# Reshaping a nanobody against a plasmid stabilization protein

The target is a plasmid stabilization system protein from Pseudomonadota. The site spans two of its helices and a stretch near its N-terminus, mixing hydrophobic side chains with glutamates.

Target sequence: MKPAVFHPEALAELQEQAVFYEERSAGLGERFAVQVEAAVSLAVSMPGIGSPYRHGTRRVLPKDFPHSVVYREMADSLVILAVAPFKRKPAYWRHRK

Starting nanobody: EVQLVESGGGLVQAGGSLRLSCAASGRTSSLLQMGWFRQAPGKERTFVARIEFVLGKTYYADSVKGRFTISRDNAKNTVYLQMNSLKPEDTAIYYCAASYTLTVTIDEYYWGQGTQVTVSS

The predicted pose of the binder on its target:
Amino acid sequence: MKPAVFHPEALAELQEQAVFYEERSAGLGERFAVQVEAAVSLAVSMPGIGSPYRHGTRRVLPKDFPHSVVYREMADSLVILAVAPFKRKPAYWRHRK
Amino acid sequence: EVQLVESGGGLVQAGGSLRLSCAASGRTSSLLQMGWFRQAPGKERTFVARIEFVLGKTYYADSVKGRFTISRDNAKNTVYLQMNSLKPEDTAIYYCAASYTLTVTIDEYYWGQGTQVTVSS
Repeated sequence: MKPAVFHPEALAELQEQAVFYEERSAGLGERFAVQVEAAVSLAVSMPGIGSPYRHGTRRVLPKDFPHSVVYREMADSLVILAVAPFKRKPAYWRHRK
Repeated sequence: EVQLVESGGGLVQAGGSLRLSCAASGRTSSLLQMGWFRQAPGKERTFVARIEFVLGKTYYADSVKGRFTISRDNAKNTVYLQMNSLKPEDTAIYYCAASYTLTVTIDEYYWGQGTQVTVSS
């Protein structure tokens, strides 16, 4: 299987959003991170399972959280381009590579 | 994948201190945790400490809590284990561990080659 590689801004989003949830409720940020990881693992094991999305990407949804994991399959890796809240402007991540 | 190199081991008298370092190289940008395990002669490898990179939380085995501190240099791909109040029972080979996932079994870690820590009475 190809390794998952987080774009630096996508990793920052995961961290910031997990902190936001954890500040709201103890353990919620940990749950969020686990659900994002599960979505990434699914995409790694089955790169075509995500829904086609903008700019040649696909997306999978973490369970129970209003976020999209946006990814693109590359020759040597599966690149995680965003951990995008549903509320953000569509394709704000479009320049990430 | 990630490669890990430990350093800082050595011989120290009981009550002394050592600081271990683990430098990660290769594919490091997606690591989600790093930590330390140790293996005493004739024993199984056991958990010592870890730090996860999403929330920055740290976790310790009961036997080292209050004596050992794990930390991360955010500017480098390096974690440290500060070991204080060392006891002879802390004598072991200390292994750095890393993972691209937050929930792992011991079989799923990437490992360094280890650094020897010997605590004499």

Every structure and outcome here is computed, not measured, with effects judged by comparing predicted interfaces. Numbering is sequential along each chain, without an antibody scheme. Each round makes replacements in the template, the best binder so far.

## Round 1: L to I at position 32, L to M at position 55

Binder L32 grazes target L11 and E37, while L55 rests on target A18, V19, E22 and E30. Can other hydrophobic residues stand in?

Prediction: The variant ranks lower. M55 adds target G29, I32 remains peripheral, and binder R27 leaves target P3. Neither replacement can be blamed alone.

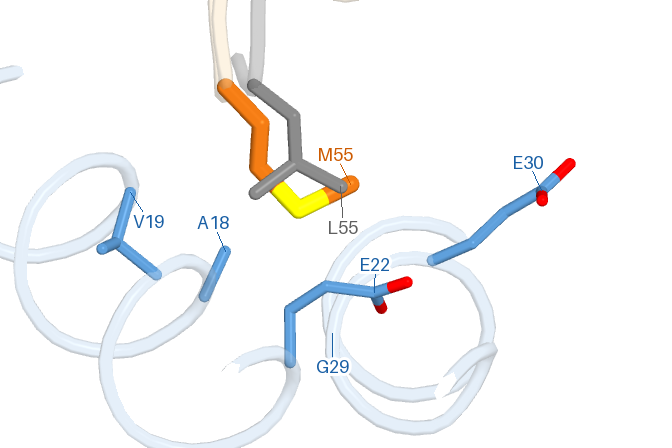
L to M at position 55 (old side chain gray, new orange), with target A18, V19, E22, G29 and E30 in blue. Only one of the repeated predictions is pictured each time, with dashes for its possible hydrogen bonds; some don't hold up in repeat predictions, and the text doesn't count them.

## Round 2: V to N at position 54, Y to K at position 59

Binder V54 sits against target L14 and A33, and Y59 brushes target E30. What do more polar side chains do here?

Prediction: They score far below the template, with no reliable pose. Asparagine may be costly to bury against hydrophobic residues, though lysine could also contribute.

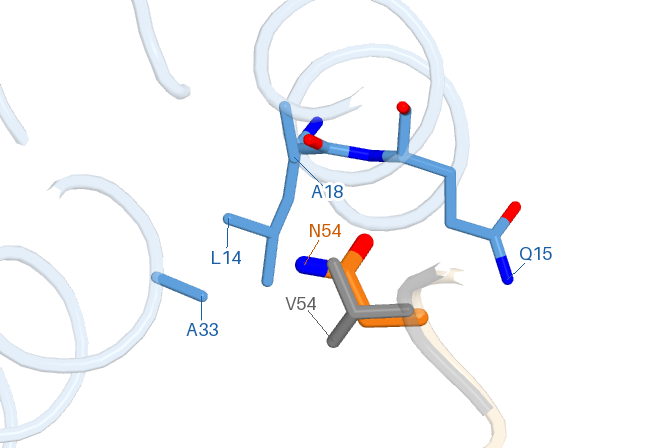
V to N at position 54, overlaid on the template's pose, near target L14 and A33.

## Round 3: L to P at position 32, K to R at position 57

Binder L32 hardly meets the target, whereas K57 forms a salt bridge with target E30. How do proline and arginine fare?

Prediction: The pair is predicted to weaken binding. Its placement is uncertain, but arginine preserves the charge, so proline distorting CDR1 is one possibility.

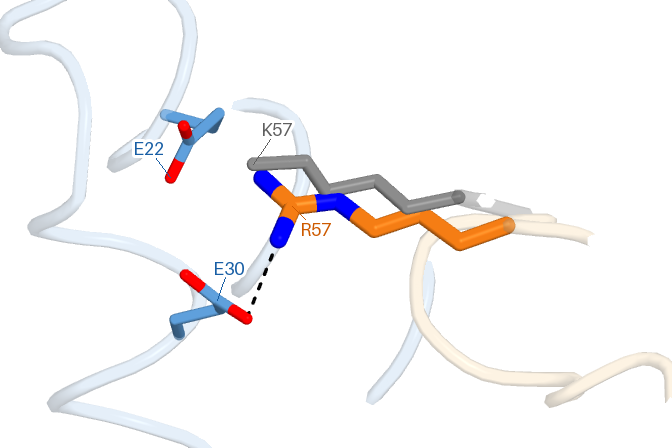
K to R at position 57, beside target E22 and E30.

## Round 4: L to V at position 55, K to N at position 57

Binder L55 reaches both target helices, and K57 pairs with target E30. What if both are shortened?

Prediction: This design ranks far lower and cannot be placed reliably. Reduced hydrophobic reach and lost positive charge are both plausible causes.

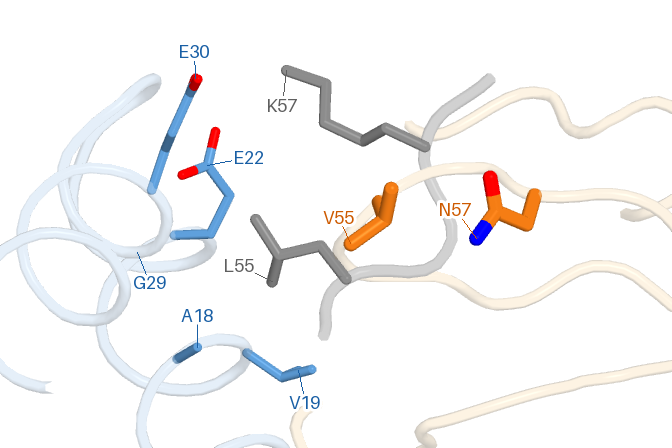
L to V at position 55 and K to N at position 57, near target A18, V19, E22 and E30.

## Round 5: V to F at position 54, T to K at position 101

Binder V54 contacts target L14 and A33, and T101, in CDR3, meets target E37. Is there room for larger residues?

Prediction: Predicted binding weakens greatly. No trustworthy pose emerges. Phenylalanine may crowd the helices, but this round cannot separate the replacements.

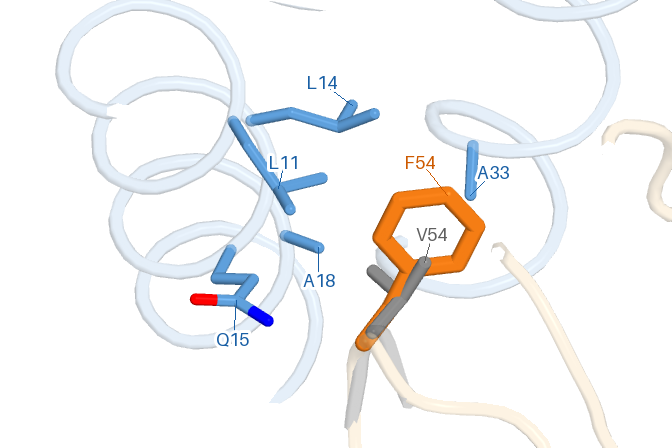
V to F at position 54, among target L11, L14, Q15, A18 and A33.

## Round 6: S to G at position 30

Binder S30, in CDR1, hydrogen-bonds to the backbone of target F6. What happens without its side chain?

Prediction: Glycine scores below serine. It only skims target F6, and although binder S29 takes over the hydrogen bond, that apparently does not compensate, perhaps because the loop is more flexible.

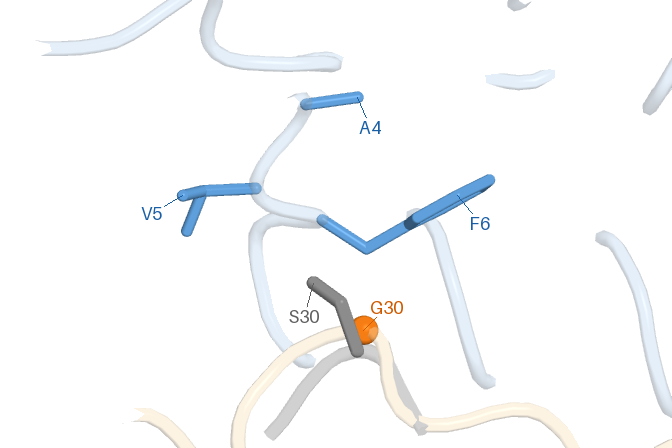
S to G at position 30, beside target A4, V5 and F6.

## Round 7: R to F at position 27, T to K at position 101

Binder R27 lies against target P3 and V5, and T101 against target E37. What comes of moving a positive charge from CDR1 to CDR3?

Prediction: The variant ranks higher, and both replacements enter the template. F27 has no lasting contact, while K101 rests on target E37, where opposite charges may help even without a salt bridge. The hydrogen bond to target F6 passes from binder S30 to S29.

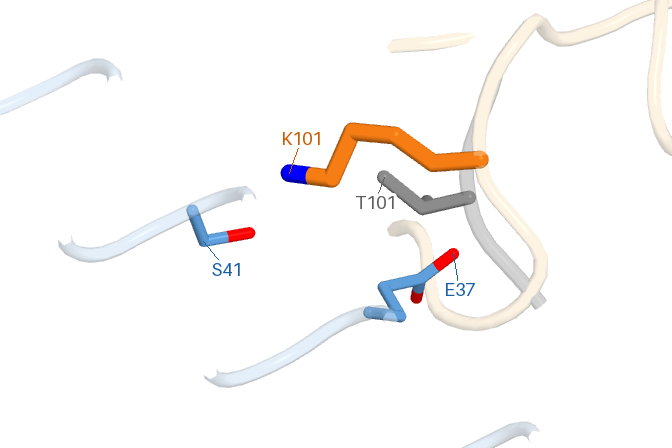
T to K at position 101, near target E37 and S41.

## Round 8: S to R at position 29, V to P at position 54

Binder S29 now touches target V5 and bonds to F6, while binder V54 contacts target L14. Do arginine and proline suit these places?

Prediction: They rank far lower, leaving the pose unresolved. Arginine may be too bulky beside the strand, or proline may bend CDR2.

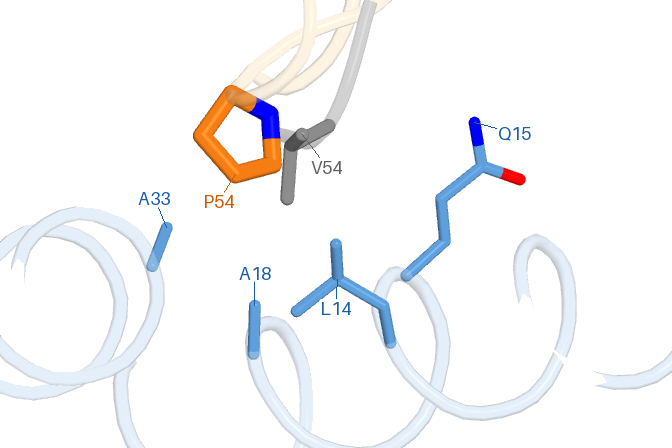
V to P at position 54, facing target L14, Q15, A18 and A33.

## Round 9: K to T at position 101

Binder K101 leans on target E37. What does restoring threonine do while F27 stays?

Prediction: The reversion scores far below the template. T101 scarcely reaches target E37, and binder K57 loses a salt bridge with target E22. This isolates lysine as important in this template, probably through its length and charge, and points to F54 as the likelier problem in round 5.

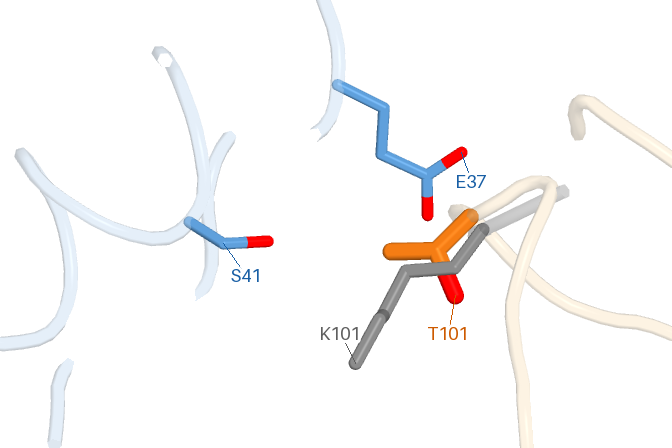
K to T at position 101, near target E37 and S41.

## Round 10: S to D at position 29, V to T at position 54

Binder S29 bonds to the target's strand, and V54 touches target L14. How does added polarity at similar size compare?

Prediction: It is expected to weaken binding sharply. Without a dependable pose, the reasons are tentative: aspartate adds negative charge near an acidic surface, and threonine puts a hydroxyl into a hydrophobic contact.

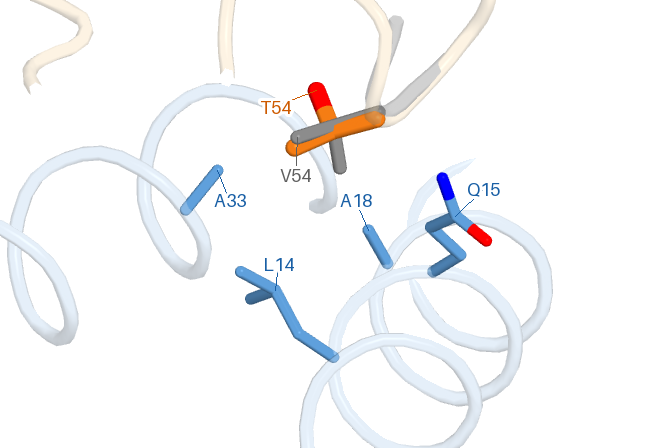
V to T at position 54, facing target L14, Q15, A18 and A33.

## Round 11: S to G at positions 29 and 30

Binder S29 engages target V5 and F6, while S30 grazes target L11. What does a more flexible CDR1 bring?

Prediction: The design ranks far lower. G30 makes a backbone hydrogen bond with target F6, and binder L32 and Y100 gain packing. However, CDR2 loses contacts with target E22, G29 and E30, which may outweigh those gains.

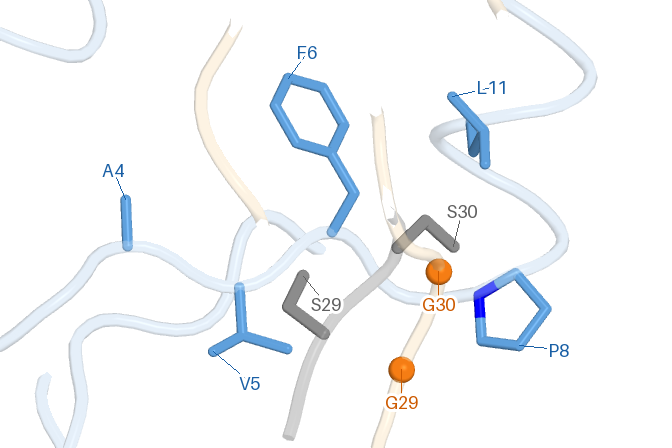
S to G at positions 29 and 30, near target V5, F6 and L11.

## Round 12: S to I at position 30, L to V at position 102

Binder S30 only brushes target L11. In CDR3, L102 contacts target A33 and E37, with a backbone hydrogen bond to the latter. What follows from enlarging one and trimming the other?

Prediction: The pair scores above the template and is carried forward. The pose shifts, setting I30 against target F6, V36 and E37, and V102 against target E30. Binder T28 bonds backbone to backbone with target A4, and S29 switches its hydrogen bond to target E37. Isoleucine plausibly supplies a hydrophobic anchor, though this round does not isolate it.

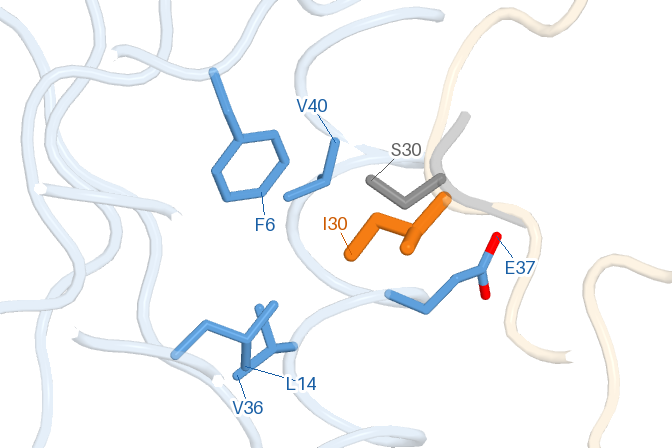
S to I at position 30, with the old binder overlaid on the new pose, near target F6, V36 and E37.

## Round 13: L to R at position 32, Y to H at position 100

Binder L32 now covers target A33, V34 and E37, while Y100 skims target E37. How do arginine and histidine fit this acidic neighborhood?

Prediction: They score far below the template. R32 forms salt bridges with target E30 and E37 but gives up A33 and V34, H100 finds no stable partner, and binder S29 and F53 lose contacts. Charge pairing seemingly cannot repay the disrupted packing.

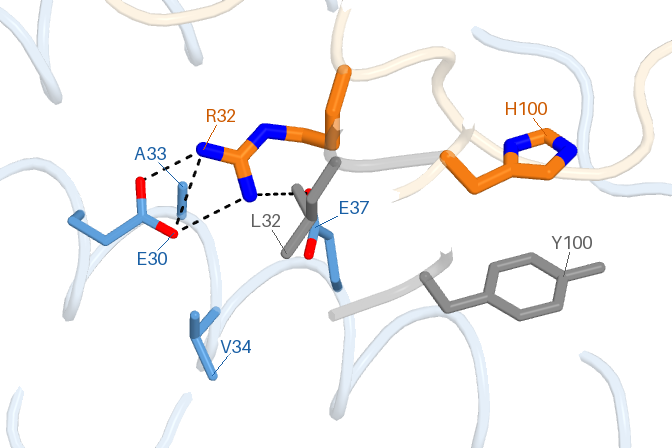
L to R at position 32 and Y to H at position 100, near target E30, A33, V34 and E37.

## Round 14: V to L at position 102

Binder V102 rests on target E30. What does leucine do in the shifted pose?

Prediction: It is predicted to strengthen binding and joins the template. L102 also reaches target V34, while target E30 gains packing from binder E52, a salt bridge from K57 and a hydrogen bond from Y59. The extra length probably seats the binder better. With leucine restored, round 12's gain can be credited to I30.

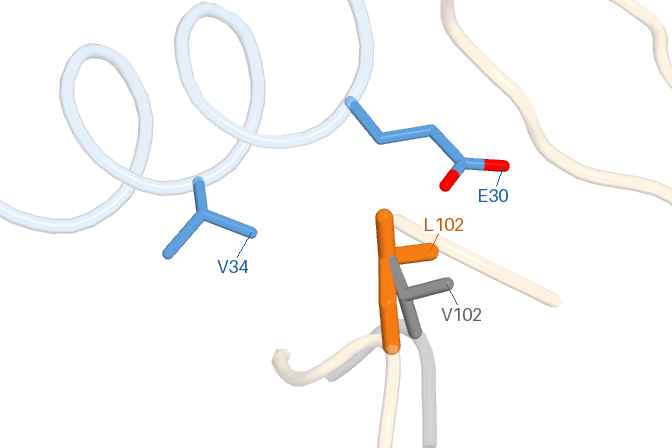
V to L at position 102, against target E30 and V34.

## Round 15: I to S at position 30, K to R at position 57

Binder I30 contacts target F6 and E37, and K57 pairs with target E22 and E30. Can serine and arginine fill these roles?

Prediction: The variant ranks far lower. R57 keeps both salt bridges, but the pose shifts, binder S29 returns to target V5 and F6, and binder T28 leaves target P3 and A4. Losing the isoleucine anchor is the likelier cause.

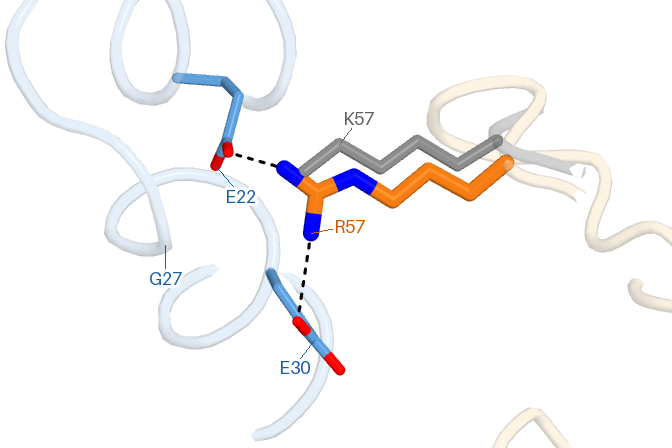
K to R at position 57, near target E22, G27 and E30.

## Round 16: S to G at position 29, F to Y at position 53

Binder S29 bonds to target E37 and touches S41, while binder F53 lies on target L11. What if one loses a hydroxyl and the other gains one?

Prediction: Modelled binding weakens greatly. In a shifted pose, Y53 adds contacts with target Q15, but binder T28 leaves target P3 and A4, and I30 leaves target F6. Serine may help hold CDR1 in register, although tyrosine could also drive the shift.

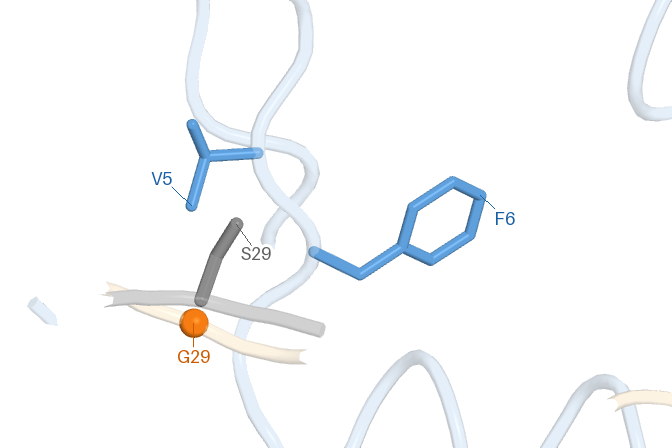
S to G at position 29, with the old binder overlaid on the new pose, beside target V5 and F6.

## Round 17: L to T at position 32, V to F at position 54

Binder L32 covers target A33, V34 and E37, and V54 nestles among target L14, Q15 and A33. Can bulk move from one position to the other?

Prediction: The result scores far below the template, with no credible pose. As in round 5, phenylalanine may be too large, and threonine may also sacrifice packing.

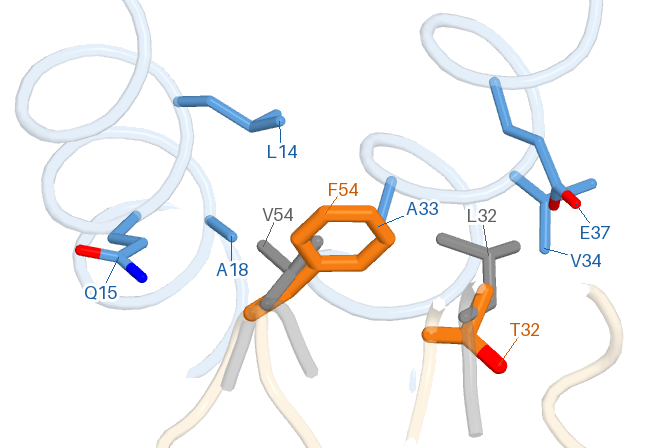
L to T at position 32 and V to F at position 54, near target L14, Q15, A33, V34 and E37.

## Round 18: Y to F at positions 59 and 100

Binder Y59 hydrogen-bonds to target E30, and Y100 grazes target E37. Do their hydroxyls matter?

Prediction: Without them, the design ranks lower. F59 has no persistent contact, while F100 still grazes target E37, so the missing bond to target E30 is the likelier explanation. Binder F53 and V54 also lose some packing.

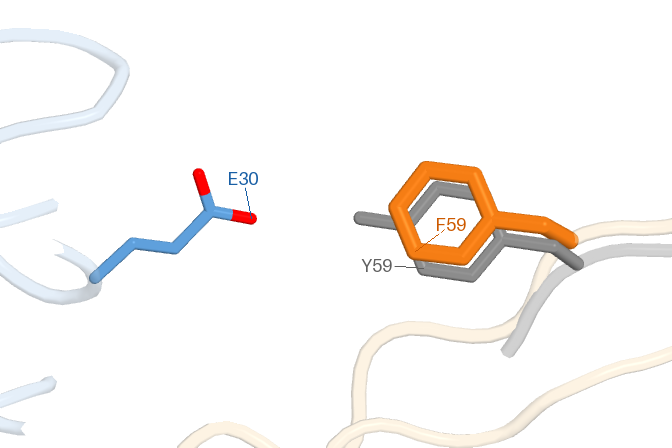
Y to F at position 59, beside target E30.

## Round 19: I to V at position 30, L to I at position 102

Binder I30 meets target F6 and E37, and L102 meets target E30 and V34. Are close hydrophobic relatives interchangeable here?

Prediction: These rank far lower. V30 contacts target L11 instead, I102 moves to target A33 and E37, and binder T28 loses target P3. Length and branching appear to matter, though each replacement's share is unknown.

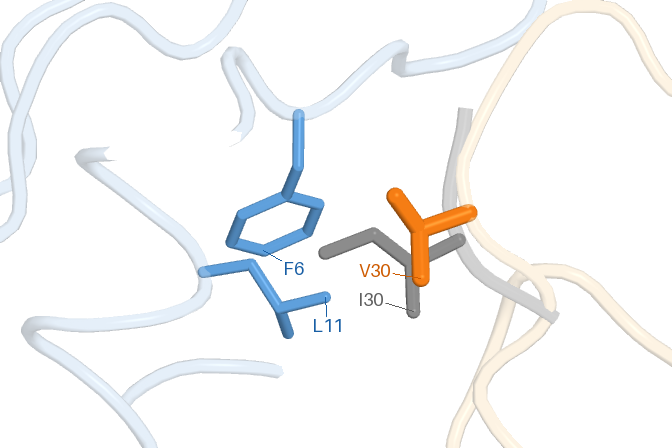
I to V at position 30, with the old binder overlaid on the new pose, near target F6 and L11.

## The final design

The best design comes from round 14 and ranks far higher than the start, with a confidently predicted interface. It carries R to F at position 27, S to I at position 30 and T to K at position 101.

Final sequence: EVQLVESGGGLVQAGGSLRLSCAASGFTSILLQMGWFRQAPGKERTFVARIEFVLGKTYYADSVKGRFTISRDNAKNTVYLQMNSLKPEDTAIYYCAASYKLTVTIDEYYWGQGTQVTVSS

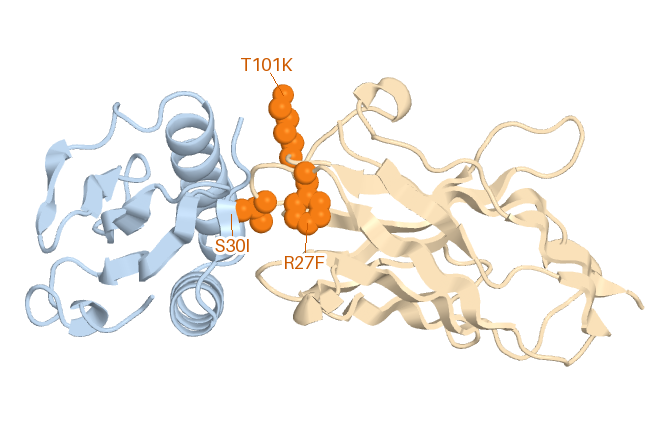
The final complex, with the target pale blue, the binder pale orange and changed side chains as orange spheres.

## What does this target want?

In CDR1, the predictions favor isoleucine at position 30 against target F6, with binder T28 and S29 hydrogen-bonding to target A4 and E37. Along the helices, they favor closely fitted hydrophobic residues: binder L32, F53, V54, L55 and L102. Target E22 and E30 suit a positive charge at binder position 57, and E30 a hydrogen-bond donor at 59. Lysine is preferred to threonine at 101 in the earlier pose, although neither it nor F27 is among the final contacts.

The predictions disfavor glycine at binder positions 29 and 30, bulky, polar or proline residues at 54, and trading packing at 32 for charge. Most of these warnings rest on paired replacements, so they are less certain than the preferences for I30 and L102.